Fitting a helical minibinder to a DUF3224 domain-containing protein

This site on a DUF3224 domain-containing protein poses a mixed chemical problem. Its strands expose greasy side chains, while the surrounding loops offer acids, glycines and open backbone. A binder has to cover the former and find partners for whichever polar groups it takes away from water.

The target sequence: MLGEQIGQEQGETTGIRVLSTDGGHPVMEASFQAAGTLLGVEVKDMGTYESVVRADGTLFGEGQGVSMAKDGETVTWHGSGVGRFDETGAIEWRGALFFETVAPTFARLTGIAGLFEFRVEENGKATAKLYEWK

The starting 92-residue minibinder: SEEKLKEIMELVLEKAGDLLGEDKKEYEEAVEKGDFKKLKRILIKEGKKHPEEMSDVYRGVMMVLHVFLIQGGDSPDLEKLENAELEFLKNQ

Computed backbone of the complex, before any changes:
Amino acid sequence: MLGEQIGQEQGETTGIRVLSTDGGHPVMEASFQAAGTLLGVEVKDMGTYESVVRADGTLFGEGQGVSMAKDGETVTWHGSGVGRFDETGAIEWRGALFFETVAPTFARLTGIAGLFEFRVEENGKATAKLYEWK
Amino acid sequence: SEEKLKEIMELVLEKAGDLLGEDKKEYEEAVEKGDFKKLKRILIKEGKKHPEEMSDVYRGVMMVLHVFLIQGGDSPDLEKLENAELEFLKNQ
């Protein structure tokens, strides 16, 4: 089911905003930047996601971003996931991403569902791994 | 602010302190010292034991702690979040 790893990135949270406090249930926005590889190509990535803590203590998030190679080729992604606080206080996210691009280097991504692992530590550092769902 | 975060953590103790069990003393000491990392870890641990009973306290407080630890200091968004959480807890 889970295919090969097709990407990995390391980065940091660059901003956090409160979008809503209605009913004592805050909706948060977070942004990040990262660098790593996607299909073996070096990329820089920037993303923004919303998150809420659900009644069962898990988080639900939805987000989007762009991966940019040095030659100017880009791919956009969007998706959603579920997060949990772990014993170290980090948030561990798992979910799915979908891609759009006209760049030849990344073209095959438009035909897959990506599965991601995304970890945000208490100091704002972030790491991600991306897998192809086969 | 740190002052508002301490007030939030004191309200958690008032509203849900009985759920902390043996961790209550460690929690109280951490509030006094301003050890917000330890407070977060205690709440993660106890939230797993009492998910339904801790749900309302857990949801907002954990986000305030997480944001405070990432950003540090004061920001308009952190203050907004802290004020909303204080009002929520006071009405529980």

All structures here are modelled, and every verdict on binding is computed from them rather than measured.

At the start, binder helix 3 lies against target Phe85, Thr88, Gly89 and Glu122. Helix 4 crosses the strands, meeting target Ile16, Met28, Val53 and Ile91, and helix 5 runs from target Arg17 out to the loop around Gly24. Each variant is made from, and compared with, the best design so far, called the parent sequence.

1. May I ask whether E85Q is bad news for binding? Prediction: No, it's good news. Binder Glu85, on helix 5, has no lasting contact with the target, whereas glutamine hydrogen-bonds to the backbone of target Gly24, and binder Phe88 gains contact with target Gly23. An amide can donate a hydrogen bond where a carboxylate cannot, which may explain the gain. E85Q is carried forward.

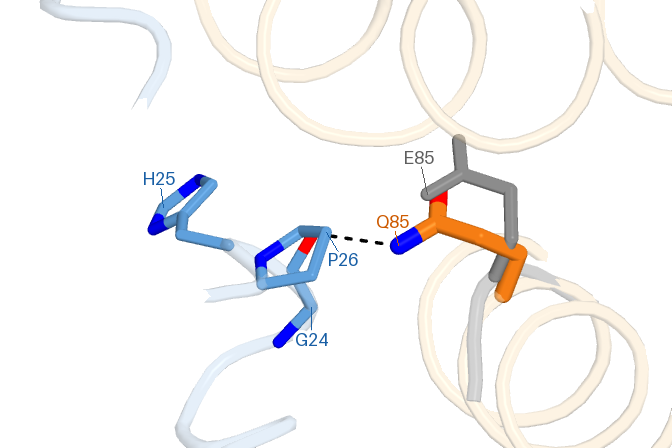
E85Q, with the old side chain in gray, the new one in orange, and target Gly24, His25 and Pro26 in blue. Dashes in these pictures mark polar contacts in a single prediction; the discussion ignores those that don't recur across predictions.

2. Could you tell me whether R41V tends to improve or spoil binding? Prediction: It tends to spoil it. On helix 3, binder Arg41 forms a salt bridge with target Glu122 and hydrogen-bonds to the backbone of target Thr88. Valine, short and uncharged, can do neither and only grazes target Glu87. Arginine stays.

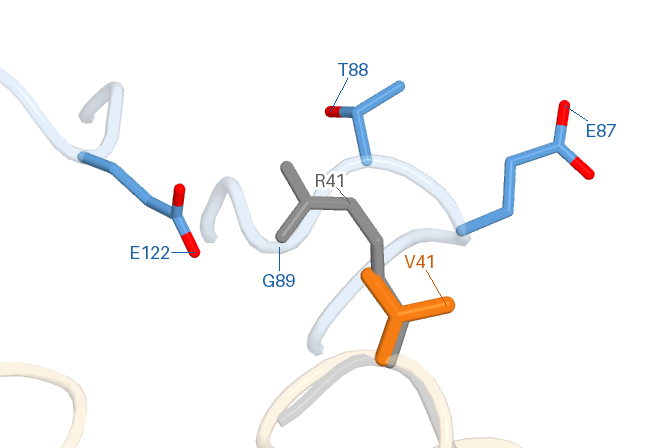
R41V beside target Glu87, Thr88, Gly89 and Glu122.

3. Does D77S reduce how well the binder holds onto the target? Prediction: Yes, the hold is reduced. Binder Asp77, on helix 5, rests against target Arg17 and Val18 and hydrogen-bonds to the Val18 backbone. Serine bonds to the backbone of target Ile16 instead, and binder Gln71 also meets that residue, but this apparently does not repay the lost contacts. The mutation is dropped.

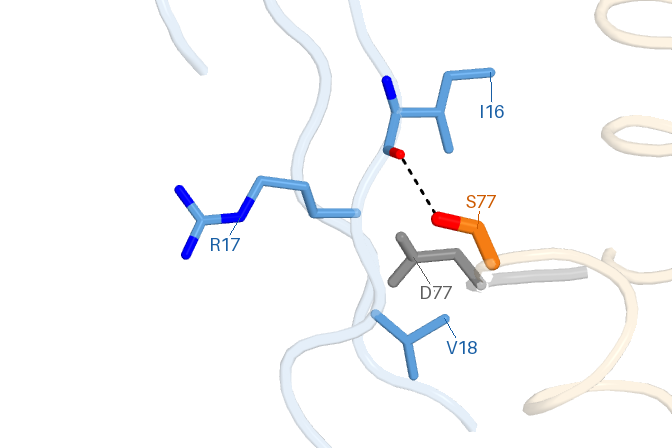
D77S with target Ile16, Arg17 and Val18.

4. Does K80W strengthen binding? Prediction: No, binding gets much weaker. Binder Lys80, on helix 5, only brushes target Thr21. Tryptophan settles against target Val18, but binder Asp77 loses its packing and hydrogen bond there, and binder Ile70 stops packing against target Glu122. The bulky ring seems to displace a useful neighbor, and new contacts with target His25 and Ile16 do not compensate. Lysine stays.

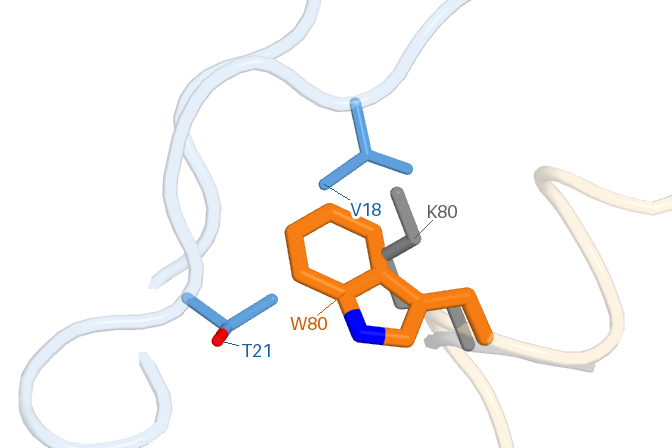
K80W near target Val18 and Thr21.

5. Would the R41T variant outcompete the parent sequence for the target? Prediction: No, plausibly it would lose. Like valine, threonine just skims target Glu87 and gives up arginine's links to target Thr88 and Glu122. Binder Lys37 picks up both partners, yet the variant still trails, suggesting that this stand-in is not equivalent. Arg41 remains in the binder.

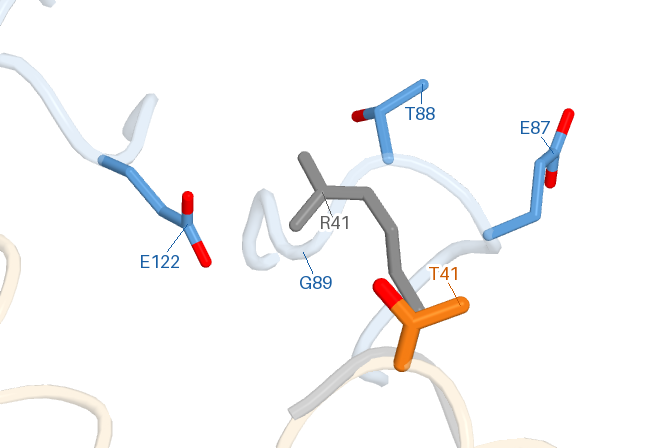
R41T alongside target Glu87, Thr88, Gly89 and Glu122.

6. What is the binding consequence of K48R? Prediction: None. Binder Lys48, on helix 3, hardly reaches target Phe85, while arginine hydrogen-bonds to that residue's backbone. The new bond may be worth little more than the bonds to water that it replaces. The parent sequence is unchanged.

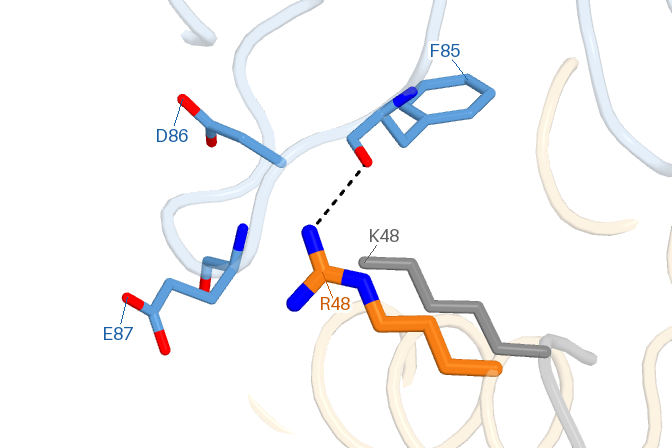
K48R next to target Phe85, Asp86 and Glu87.

7. Is L69F bad news for binding? Prediction: No, it's good news. On helix 4, both leucine and phenylalanine lie against target Glu122, and the broader ring perhaps covers it better. Elsewhere, binder Pro51 gains contact with target Asp56, while binder Ile70 loses its packing and backbone hydrogen bond with target Glu122, so the contacts alone do not settle the cause. L69F joins E85Q in the parent sequence.

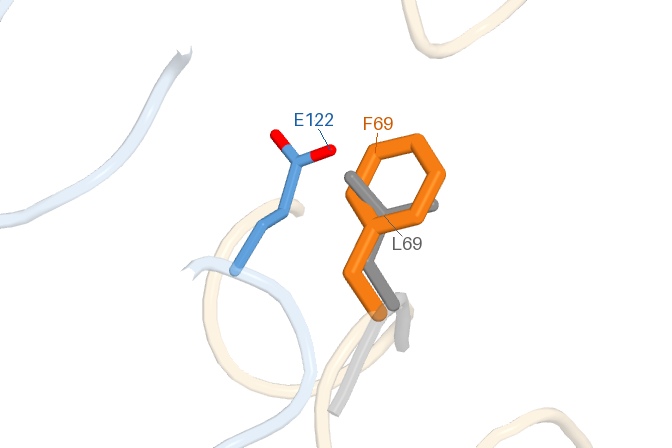
L69F with target Glu122.

8. Does F88G tend to improve or spoil binding? Prediction: It tends to spoil it. Binder Phe88, on helix 5, covers target Gly23 and Gly24, whose lack of side chains lets a ring approach the backbone. Glycine keeps no stable contact there and may also loosen the helix. A hydrogen bond gained between binder Arg59 and target His25 does not rescue the variant, which is set aside.

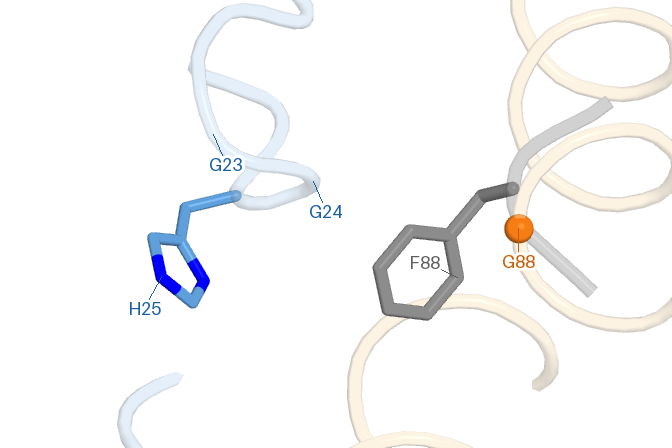
F88G beside target Gly23, Gly24 and His25.

9. If you don't mind my asking, does R41E loosen the binder's hold? Prediction: Yes, the hold is greatly reduced. In the current parent sequence, binder Arg41 only grazes target Glu87, and glutamate does the same, so lost contacts are not the explanation. Charge is the likelier cause, since this puts an acid near target Glu87 and Glu122. Binder Lys37 gains a bond to the backbone of target Thr88, but arginine stays.

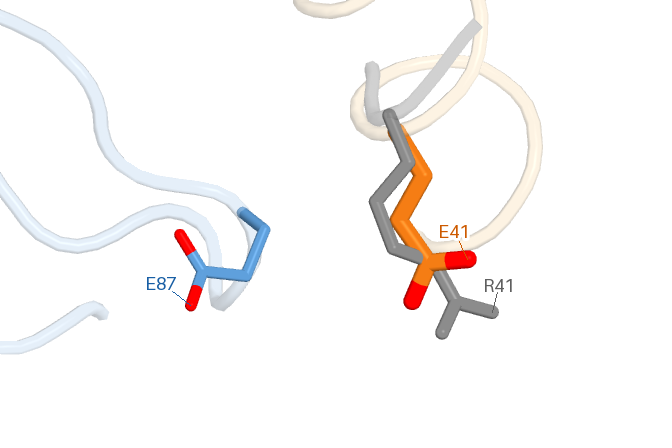
R41E near target Glu87.

10. Does F88K strengthen binding to the target? Prediction: No, binding stays about the same. Lysine keeps the ring's contact with target Gly24 but not with Gly23. Meanwhile, binder Gln71 and Gln85 gain hydrogen bonds to the backbones of target Ile16 and Gly24, respectively, which may balance the loss. Phenylalanine is retained.

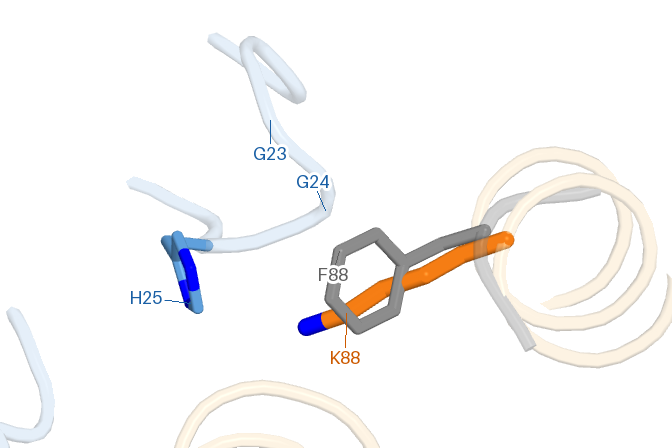
F88K with target Gly23, Gly24 and His25.

11. Would the K80M variant outcompete the parent sequence? Prediction: Plausibly not; they look evenly matched. Binder Lys80 now leans on target Val18, and methionine does likewise. A slender, flexible chain appears sufficient here, with or without a charge, in contrast to bulky tryptophan. The mutation is not adopted.

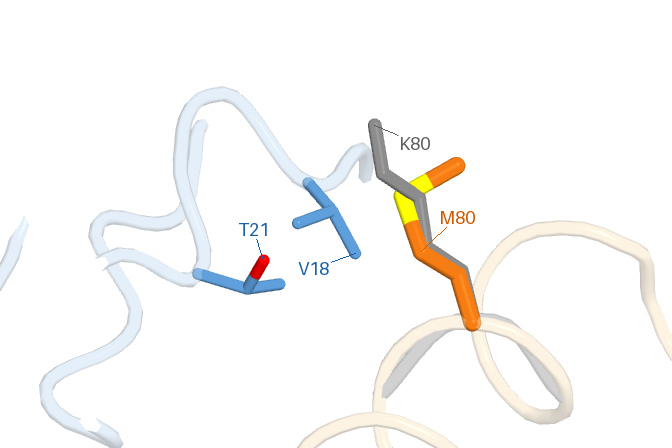
K80M alongside target Val18 and Thr21.

12. What verdict describes the effect of K40R on binding? Prediction: Decline. Binder Lys40, on helix 3, touches target Phe85 and Gly89, hydrogen-bonds to the Gly89 backbone and pairs with target Glu122. Arginine keeps the salt bridge and the Gly89 packing, but leaves Phe85 and moves its hydrogen bond to the backbone of target Thr88. Fit seems to matter as well as charge, and lysine stays.

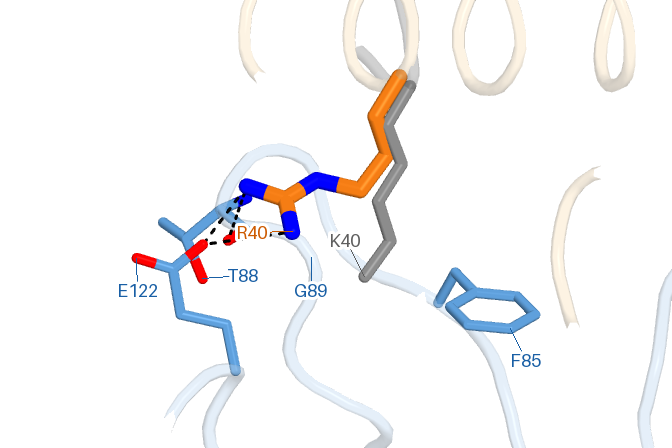
K40R among target Phe85, Thr88, Gly89 and Glu122.

13. May I ask whether K40N is bad news for binding? Prediction: Yes, it's bad news. Asparagine replaces the salt bridge to target Glu122 with a hydrogen bond and loses target Phe85 and Gly89 altogether, probably because it is too short. Binder Gln71 gains a bond to the backbone of target Ile16, but the parent sequence stands.

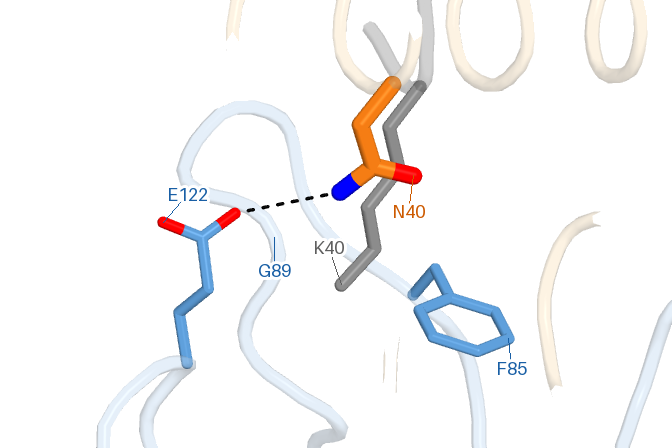
K40N with target Phe85, Gly89 and Glu122.

14. Could you tell me whether F88H tends to improve or spoil binding? Prediction: It tends to improve it. Histidine still covers target Gly23 and Gly24 and adds a hydrogen bond to the Gly23 backbone, so a polar ring seems well suited to this loop. Elsewhere, binder Tyr58 gains contact with target Phe85, while binder Pro51 leaves target Asp56. The parent sequence becomes L69F/E85Q/F88H.

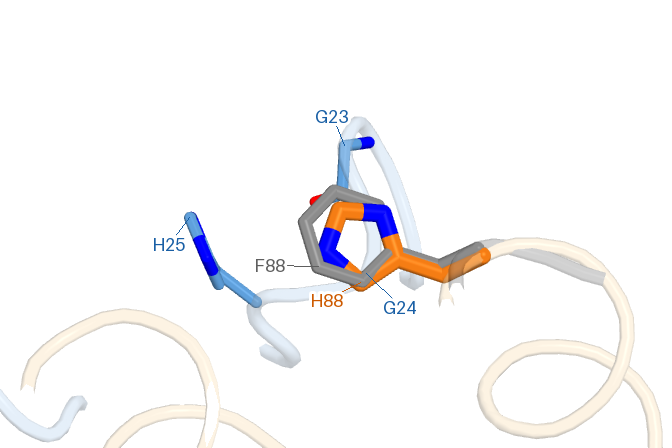
F88H next to target Gly23, Gly24 and His25.

15. Does R59K reduce the binder's hold on the target? Prediction: Yes, and by a wide margin. Binder Arg59, on helix 4, lies against target His25, Val53, Arg54 and Ala55 and hydrogen-bonds to the Val53 backbone. Lysine touches target Val53 and Gly57 and bonds to the Ala55 backbone instead. Binder Asp56 also loses its bond to target His25, and binder Tyr58 leaves target Gly57 and Phe85. Arginine's flat guanidinium group may organize this whole patch, and it is kept.

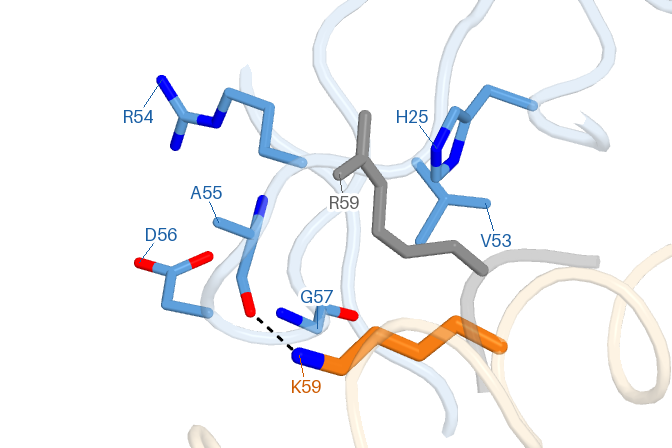
R59K among target His25, Val53, Arg54, Ala55 and Gly57.

16. Does I70E strengthen binding? Prediction: No, binding gets weaker. Binder Ile70, on helix 4, nestles against target Thr13, Ile16 and Gly124. Glutamate keeps the first two and gains a backbone-to-backbone hydrogen bond with target Glu122, but Gly124 is lost and binder Val67 parts from target Ile16. A charge beside this greasy strand residue is probably costly. Isoleucine stays.

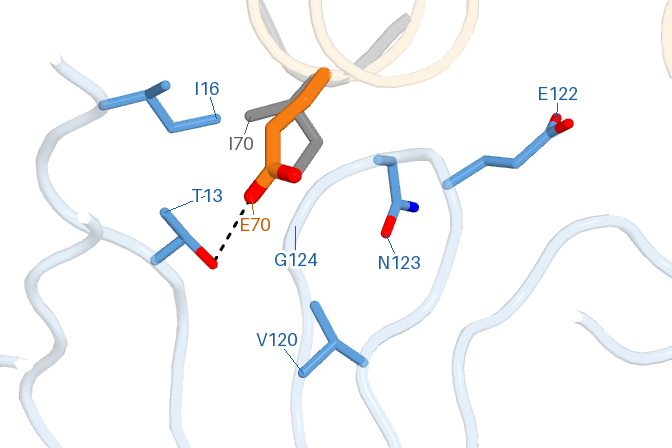
I70E with target Thr13, Ile16, Glu122 and Gly124.

17. Would the D77E variant outcompete the parent sequence? Prediction: Yes, plausibly it would. Glutamate makes the same contacts as aspartate, resting on target Arg17 and Val18 and bonding to the Val18 backbone. Binder Ile70 regains its backbone bond with target Glu122 and leaves target Thr13. The longer acid may sit more comfortably near target Arg17, though the contacts do not establish this. D77E is carried forward.

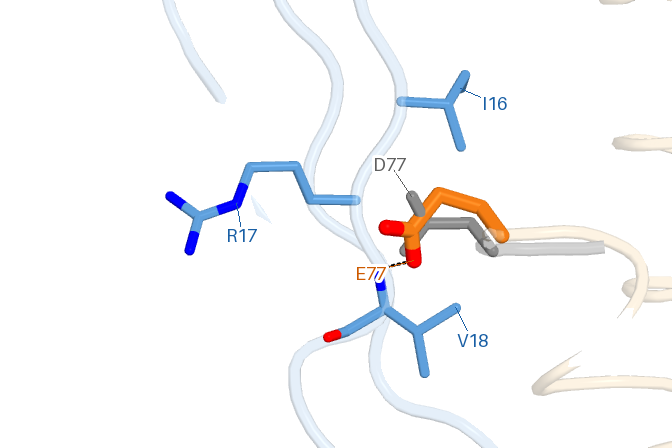
D77E beside target Ile16, Arg17 and Val18.

18. What does I70K do to binding? Prediction: Decline, and a steep one. Lysine preserves isoleucine's contacts with target Ile16 and Gly124 and its backbone bond with target Glu122, so the contacts do not account for the result. Since both charges fare worse here, the cost of partly burying a charged group is a reasonable inference. The mutation is dropped.

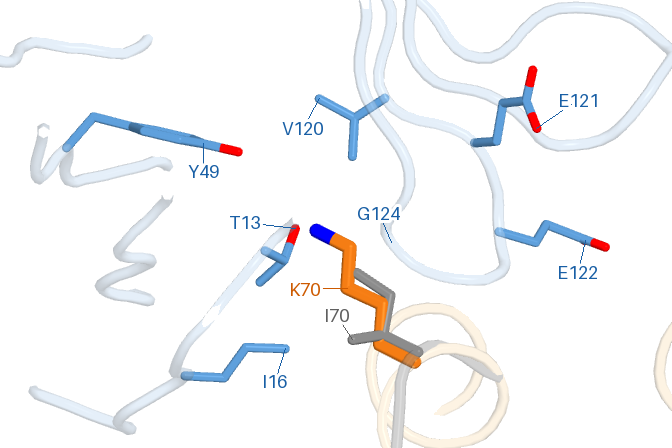
I70K near target Thr13, Ile16, Glu122 and Gly124.

The best design overall is L69F/D77E/E85Q/F88H. It is predicted to bind far better than the starting design, and its interface is modelled with confidence.

Its sequence: SEEKLKEIMELVLEKAGDLLGEDKKEYEEAVEKGDFKKLKRILIKEGKKHPEEMSDVYRGVMMVLHVFFIQGGDSPELEKLENAQLEHLKNQ

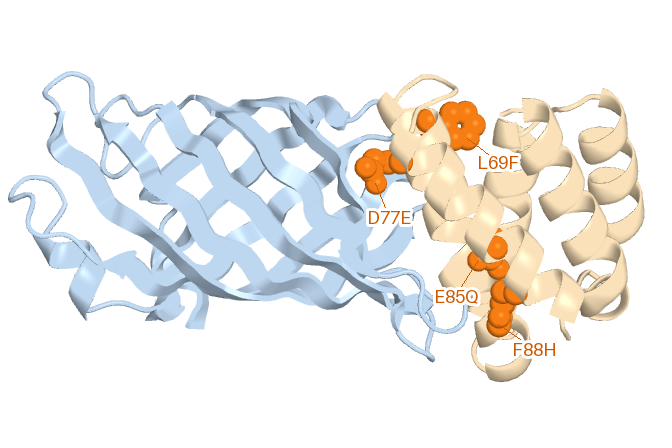
The final complex, with the target in pale blue, the binder in pale orange and the side chains that differ from the start as orange spheres.

The predictions favor a binder with a largely nonpolar center and polar groups that reach the target's backbone. On helix 4, they favor Arg59 against target His25 and Val53 through Ala55, aromatic Phe69 against target Glu122, and uncharged Ile70 against target Ile16. Binder Tyr58, Met62, Met63, His66 and Val67 also cover the strands in the model, although no variant tests them. On helix 3, they favor long, positive side chains: Lys40 to span target Phe85, Gly89 and Glu122, and Arg41 near the target's acids.

On helix 5, the predictions favor Glu77 beside target Arg17 and Val18, a slim chain at position 80, and a hydrogen-bonding ring, His88, on the target's glycine loop. They also prefer glutamine to glutamate at binder position 85, though its hydrogen bond comes and goes and is absent from the final model. The binder changes they discourage most are an acid at 41, lysine at 59 or 70, and tryptophan at 80. Smaller predicted losses come with arginine or asparagine at 40, short side chains at 41, glutamate at 70, serine at 77 and glycine at 88.